Design review of a minibinder for a Mucilaginibacter DUF2846 domain-containing protein

The surface covered by the binder was a patch of strands carrying acidic and aromatic side chains, flanked by a tyrosine-rich loop and the C-terminal tail. It belonged to a DUF2846 domain-containing protein from Mucilaginibacter, and the binder was a helical minibinder of 91 residues. All structures and binding effects described here were computed, not measured.

Target sequence: MKKVDLMKVINLILLSFFIQSSKAQNLRRDSSIHLDIEFGEHFKKDKVDLFINDSLIFKNAILTSNKYYGLTYVWVTVEKKNGRYFISTSETKTSYPITIDSEVGKINLRYHGKLKKFEIKSVRGKYVVFNTGRHSEITCTQTVRPPLFD

Starting binder sequence: PTLLKIAYEVLFNGSEEAKVELLRILQKAKEDDDSERNKKKILEALSKYLTEEERKEIKEELEDKDKKELKLPAEHVLRMYKAWVEDEEEQ

This is the structural model for those sequences.
Amino acid sequence: MKKVDLMKVINLILLSFFIQSSKAQNLRRDSSIHLDIEFGEHFKKDKVDLFINDSLIFKNAILTSNKYYGLTYVWVTVEKKNGRYFISTSETKTSYPITIDSEVGKINLRYHGKLKKFEIKSVRGKYVVFNTGRHSEITCTQTVRPPLFD
Amino acid sequence: PTLLKIAYEVLFNGSEEAKVELLRILQKAKEDDDSERNKKKILEALSKYLTEEERKEIKEELEDKDKKELKLPAEHVLRMYKAWVEDEEEQ
Repeated sequence: MKKVDLMKVINLILLSFFIQSSKAQNLRRDSSIHLDIEFGEHFKKDKVDLFINDSLIFKNAILTSNKYYGLTYVWVTVEKKNGRYFISTSETKTSYPITIDSEVGKINLRYHGKLKKFEIKSVRGKYVVFNTGRHSEITCTQTVRPPLFD
Repeated sequence: PTLLKIAYEVLFNGSEEAKVELLRILQKAKEDDDSERNKKKILEALSKYLTEEERKEIKEELEDKDKKELKLPAEHVLRMYKAWVEDEEEQ
């Protein structure tokens, strides 16, 4: 057995202990991420309502971007376990069951009084990042792999 | 480079010892809202694994009045790292 394989196993075991000690944080090893939504750059105490497939997830969430890290600390994660979906957010931290279609096709934001609609396609990835900029524009970026902010 | 980029570089490309130390600090930072204390812990515990430029960046975050209230994104880093590790296991 190669030395590299042993080190990977040790690293995974250590990460598992960290995750298990944080189970009150609603991240469980036996589930997988179905959808992750992050809010990134240029938000300035902006109030938003967030909808996933017409279901209201956040109402009047306050988004303020950290200009050095490029994120707002506001997130929504939908996890799948045994054919059922669970949602957790930065506000609640605990997960609770939610009924959604297996494919999330729409994410809508009410932003500055206007409803902005975004089509989500699974082939583009399960990680969604919203950024804002000039003229109250919102961009939506999908990635297959988890985004790394800097 | 930002503290966030430094954290990812340690977690993905660092030595096993550096990864373990950073994970320990980040996990405790989820429970401790004192960003200055947690950034000091990172600088002190990881100093020998970081480049001079990386140490300088963390020190600037600790000393800059505009950056002192910036909350360390420990939860975000842990969530993204966990997701990356799980994605690799599925490959």

At the outset, binder helix 5 lay across the target's strands and tail, helix 1 met the end of that tail, and helix 4 reached target Tyr69. Each step was made on the current lead, initially the starting design.

The first mutation to consider was glutamine in place of Lys65, in a binder loop, which tended to leave predicted binding alone. Neither side chain held a lasting contact with the target. The binder shifted and its Trp84 met target Leu148, to no evident benefit, so the starting design remained the current lead.

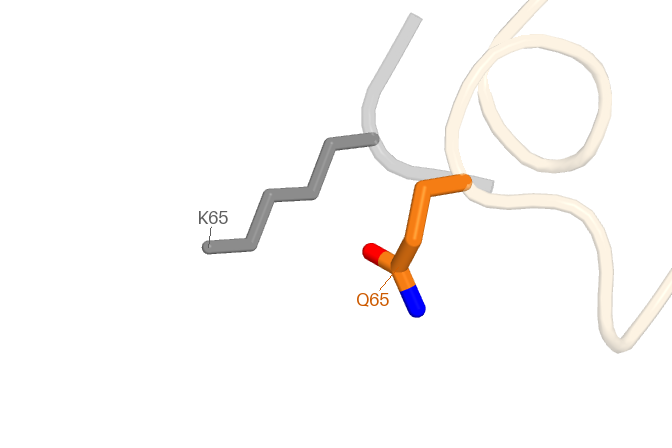
Glutamine (orange) in place of binder Lys65 (gray), with no target residue, blue in these close-ups, near enough to be drawn. Only one of the repeated predictions is pictured each time, with dashes for its possible hydrogen bonds; the text follows the consensus of the predictions, so the two can differ.

Between the current lead and a variant with phenylalanine in place of Asp87, on helix 5, the better predicted binder was the variant. The aspartate had formed a salt bridge with target Arg145, whereas the ring rested against target Val144, Arg145 and Pro146. Covering the nonpolar parts of this stretch was probably worth more than an exposed charge pair. The mutation was carried forward.

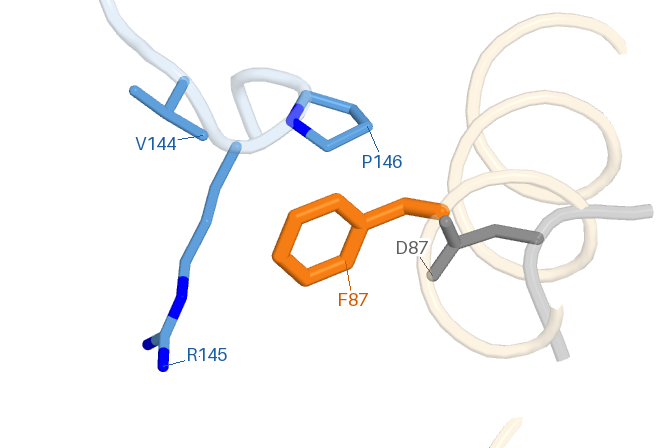
Phenylalanine in place of binder Asp87, with target Val144, Arg145 and Pro146.

The variant with lysine in place of Glu60, on helix 4, was modelled to engage the target about as strongly as the current lead did. Neither residue kept in touch with the target, which may be why reversing the charge mattered so little. Glu60 stayed.

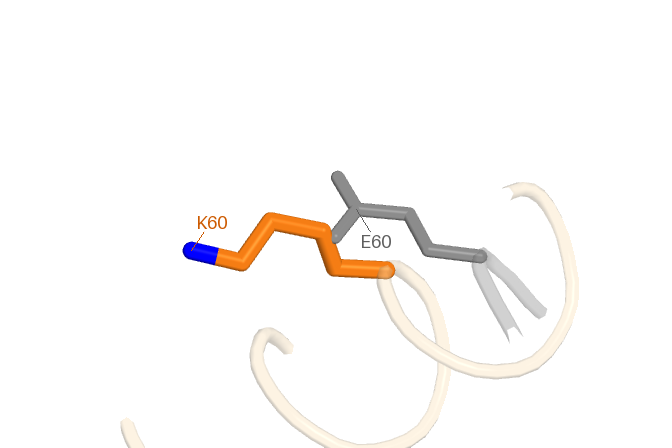
Lysine in place of binder Glu60, with no target residue near enough to be drawn.

The next step placed tyrosine at Lys71 and alanine at Tyr81, both on helix 5. Put simply, the pair made the binder stick far less tightly in the prediction. The backbone of Lys71 had hydrogen-bonded to target Tyr73, while the new tyrosine only grazed target Tyr69 and Tyr73. Position 81 had no lasting target contact in either form, though losing a large ring could have disturbed the binder's own packing. The binder moved, parting its Phe12 from target Leu148 and its Glu61 from target Tyr69. Neither mutation could be blamed alone, and both were dropped.

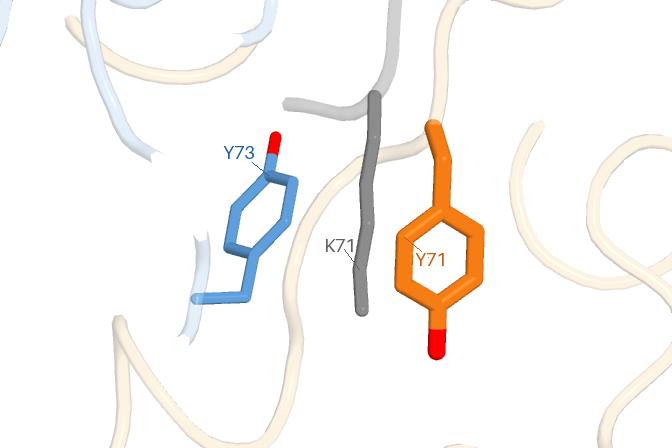
Tyrosine in place of binder Lys71, with target Tyr73.

Next for consideration was arginine in place of Ala83, on helix 5, which worsened computed binding greatly. The alanine had sat against target Tyr127 and Pro146. Arginine kept those neighbours and added salt bridges to target Asp36 and Glu38, but binder Glu75 lost its hydrogen bond to target Trp75. The long side chain probably crowded a close-fitting site, and the acids it reached had already been paired with binder Arg79. Ala83 was retained.

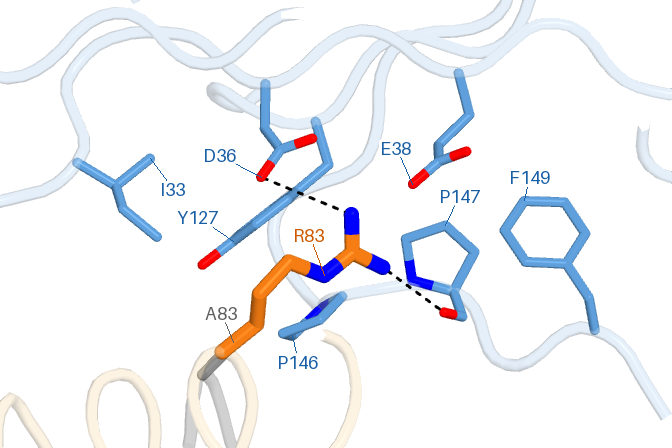
Arginine in place of binder Ala83, with target residues including Asp36, Glu38, Tyr127 and Pro146.

Of the current lead and a variant with valine in place of Lys82, on helix 5, the better predicted binder was the current lead, by a wide margin. The lysine had formed a salt bridge with target Glu79, and with valine the binder could not be placed reliably on the target. Valine cannot pair with an acid and suits helices poorly, but without a trustworthy structure these were only possible causes. Lys82 stayed.

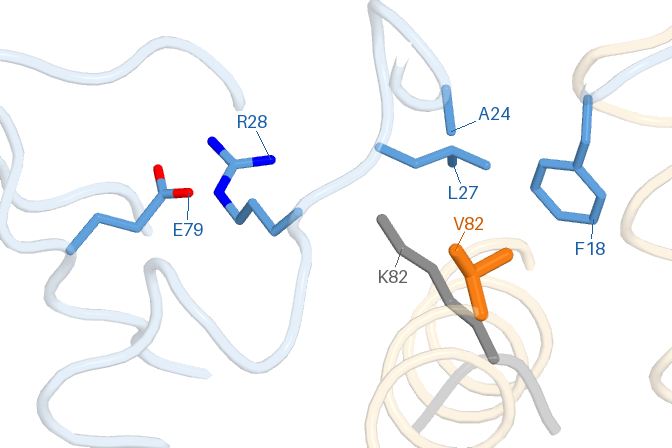
Valine in place of binder Lys82, with target Phe18, Ala24, Leu27, Arg28 and Glu79.

With arginine in place of Glu90, near the end of helix 5, the binder was predicted to engage the target less strongly than the current lead did. The glutamate had paired with target Lys126, whereas arginine found no steady partner, plausibly because like charges repel. A new salt bridge between binder Glu89 and target Arg28 apparently did not compensate, and the mutation was set aside.

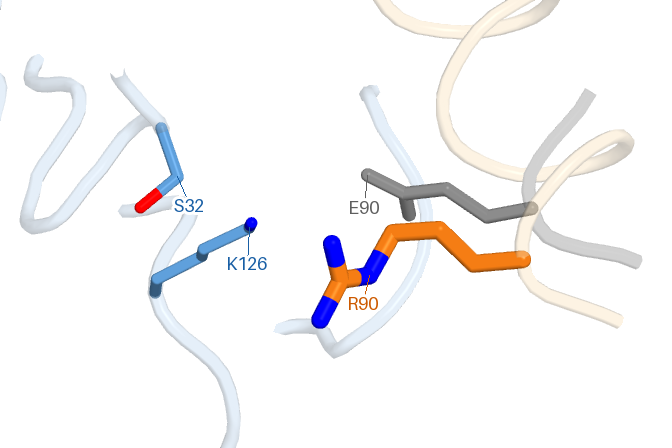
Arginine in place of binder Glu90, with target Ser32 and Lys126.

In short, valine in place of Ala83 made the modelled binder hold the target far less tightly. Valine still lay against target Tyr127 and Pro146 and also reached target Ile33, yet binder Glu75 lost both its hydrogen bond and its packing with target Trp75. Arginine had disturbed the same pair, suggesting that extra bulk here, charged or not, kept helix 5 from seating properly. The alanine was kept.

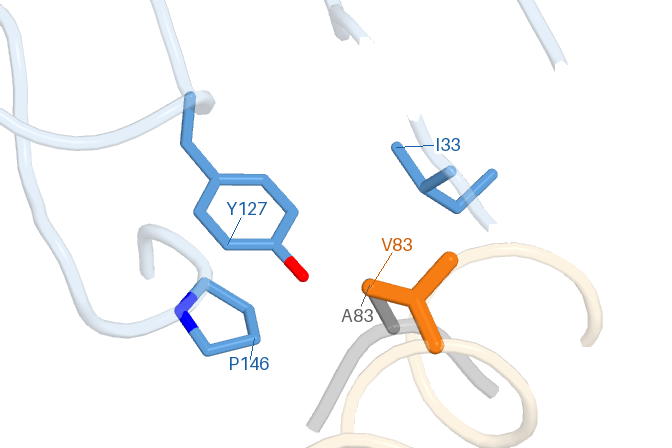
Valine in place of binder Ala83, with target Ile33, Tyr127 and Pro146.

Then came phenylalanine in place of Tyr8, on helix 1, with alanine in place of Leu72, on helix 5, which together tended to improve predicted binding. Phe8 preserved the contact with target Leu148 and added target Asp150. Ala72 settled against target Tyr73, where the leucine had made no steady target contact. As the binder shifted, its His76 also met that tyrosine, while its Lys67 and Leu70 left target Tyr68 and its Lys71 gave up the backbone hydrogen bond. The smaller residue may have let the helix approach the tyrosine loop differently, but neither mutation was tested alone. Both entered the current lead.

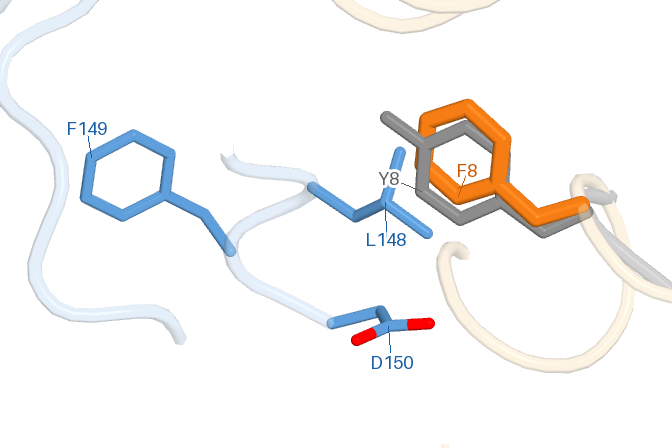
Phenylalanine in place of binder Tyr8, with target Leu148, Phe149 and Asp150.

When the current lead was compared with a variant carrying arginine in place of Glu61, on helix 4, the computation favored the current lead. The glutamate had hydrogen-bonded to target Tyr69, while arginine merely brushed target Tyr68 in a shifted complex. A carboxylate can accept a hydrogen bond from a tyrosine hydroxyl, a role that arginine presumably could not fill. Glu61 remained.

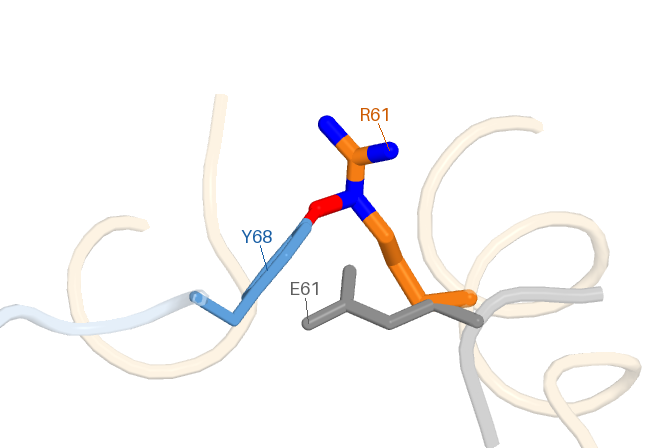
Arginine in place of binder Glu61, with target Tyr68 and the earlier binder superimposed on the new pose.

The variant with leucine in place of Phe12, on helix 1, and tryptophan in place of Arg79, on helix 5, was expected to engage the target far less strongly than the current lead did. Position 12 only traded a glancing contact with target Leu148 for equally faint ones with target Met7 and Asn11. Arg79 had formed salt bridges with target Asp36 and Glu38, lain against Trp75 and hydrogen-bonded to Thr77. Tryptophan offered only packing, against target Ile33, Asp36 and Thr77, and the binder moved. Losing that polar network seemed the likelier cause, although this step did not separate the mutations. Neither was kept.

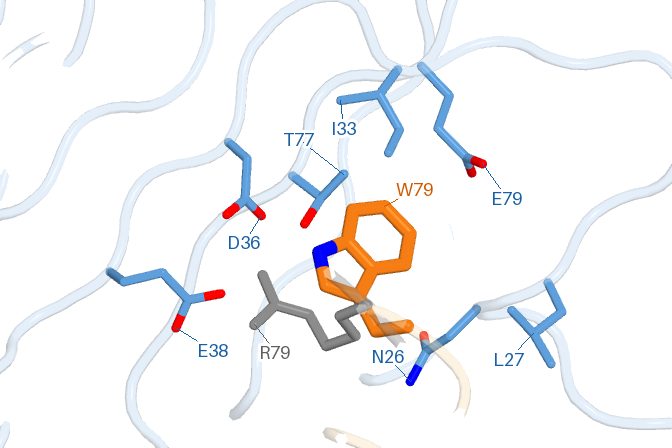
Tryptophan in place of binder Arg79, with target residues including Ile33, Asp36, Glu38 and Thr77.

Put simply, methionine in place of Leu4, on helix 1, with arginine in place of Lys82 left the binder predicted to stick much as before. Met4 kept the leucine's contacts with target Tyr69 and Asp150, adding a backbone hydrogen bond to the former and packing against target Tyr73. Lys82 by now only skimmed target Asn26 and Glu79, whereas arginine formed a salt bridge with that glutamate, touched target Ile33 and hydrogen-bonded to the backbone of target Ser31. The richer contacts did not explain the level result, and the current lead stood.

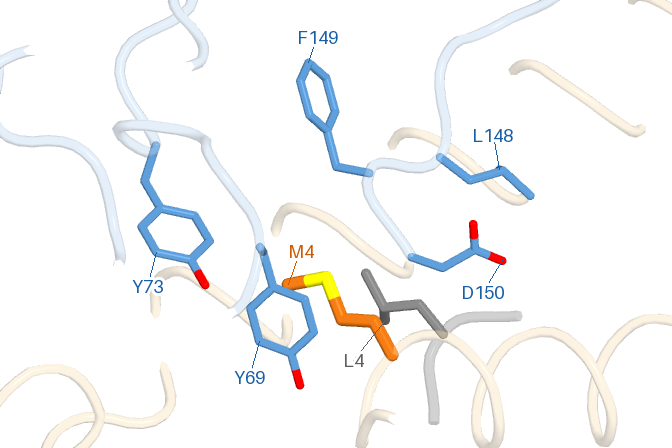
Methionine in place of binder Leu4, with target Tyr69, Tyr73, Leu148, Phe149 and Asp150.

Another pair to consider was tyrosine in place of His76 with asparagine in place of Glu86, both on helix 5, which tended to worsen modelled binding. Like histidine, the tyrosine nestled among target Leu71, Tyr73 and Phe149, but its hydrogen bonding moved from the backbone of target Leu148 to that of Pro147 and Phe149. Glu86 had rested on target Ser32 and hydrogen-bonded to the backbone of Ile33, while the shorter asparagine scarcely reached target Arg28. Either the larger ring or the lost anchor could have caused the accompanying shift in pose. Both mutations were discarded.

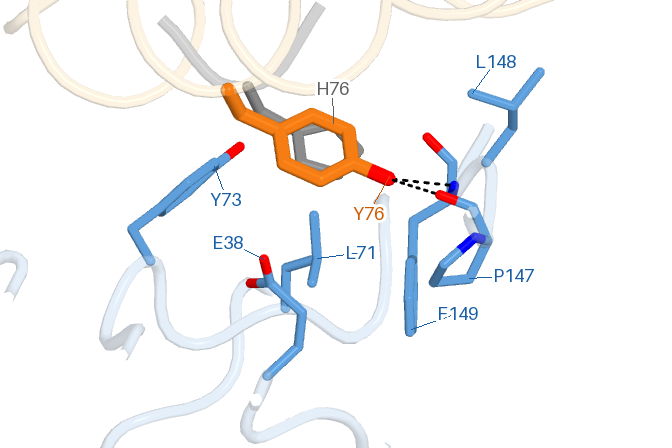
Tyrosine in place of binder His76, with target residues including Leu71, Tyr73, Pro147, Leu148 and Phe149.

Of the current lead and a variant with phenylalanine in place of Pro73, on helix 5, the better predicted binder was the variant. Both side chains lay against target Tyr73. Elsewhere, binder Lys65 gained hydrogen bonds to target Tyr69 and Tyr73, and binder Leu4 exchanged target Asp150 for Phe149. An aromatic ring may have suited the tyrosine better, and removing proline may have relaxed the helix. This variant became the current lead.

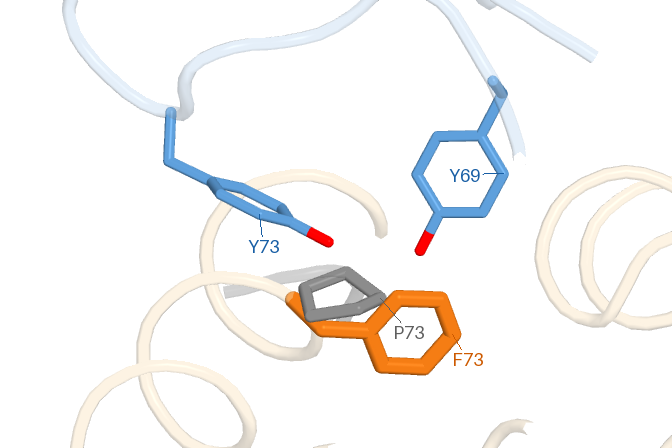
Phenylalanine in place of binder Pro73, with target Tyr69 and Tyr73.

The variant with isoleucine in place of Arg79 was computed to engage the target far less strongly than the current lead did. Isoleucine still touched target Trp75 and Thr77, but lost the hydrogen bond to the threonine and the salt bridges to target Asp36 and Glu38. The binder shifted, and its Phe8 and Phe12 left target Leu148. Like the tryptophan variant, this suggested that packing could not replace a charged partner for those acids. Arg79 was retained.

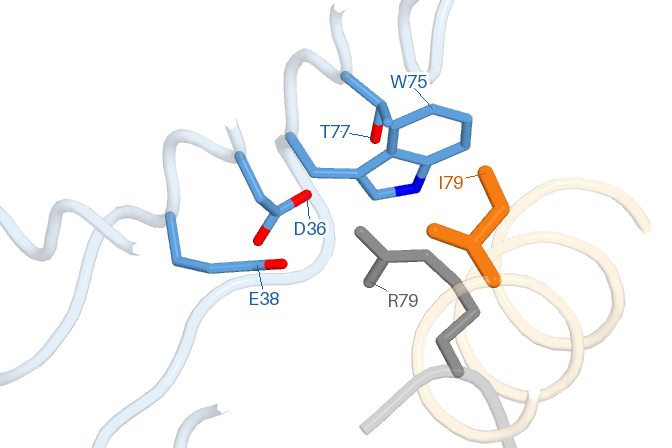
Isoleucine in place of binder Arg79, with target Asp36, Glu38, Trp75 and Thr77.

The best design overall carried phenylalanine in place of Tyr8, Pro73 and Asp87, and alanine in place of Leu72. It was predicted to bind far better than the starting design, with a confidently modelled interface.

Final binder sequence: PTLLKIAFEVLFNGSEEAKVELLRILQKAKEDDDSERNKKKILEALSKYLTEEERKEIKEELEDKDKKELKAFAEHVLRMYKAWVEFEEEQ

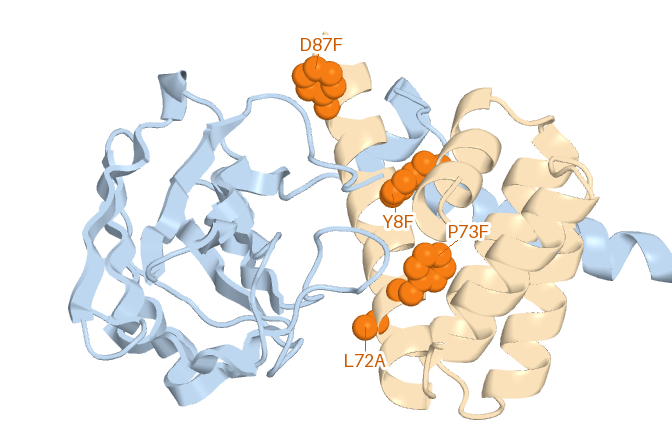
The whole final complex, with the target pale blue, the binder pale orange and side chains that differ from the start as orange spheres.

The predictions favored an interface carried mainly by helix 5, with a charged centre and aromatic flanks. At the centre, they preferred binder Arg79 facing target Asp36 and Glu38, and a small Ala83 against target Tyr127 and Pro146. On the flanks, they favored binder Phe87 over target Val144 to Pro146, and binder Phe73 against target Tyr73. Binder Ala72 beside that tyrosine and Phe8 on target Leu148 were supported only as a pair, as was keeping binder His76 and Glu86. The predictions also favored glutamate over arginine at binder positions 61 and 90, near the tyrosine loop and target Lys126 respectively, and a long basic side chain over valine at position 82. They weighed most heavily against enlarging binder Ala83, giving up Arg79 or Lys82 for a hydrophobic residue, and combining tyrosine at position 71 with alanine at position 81.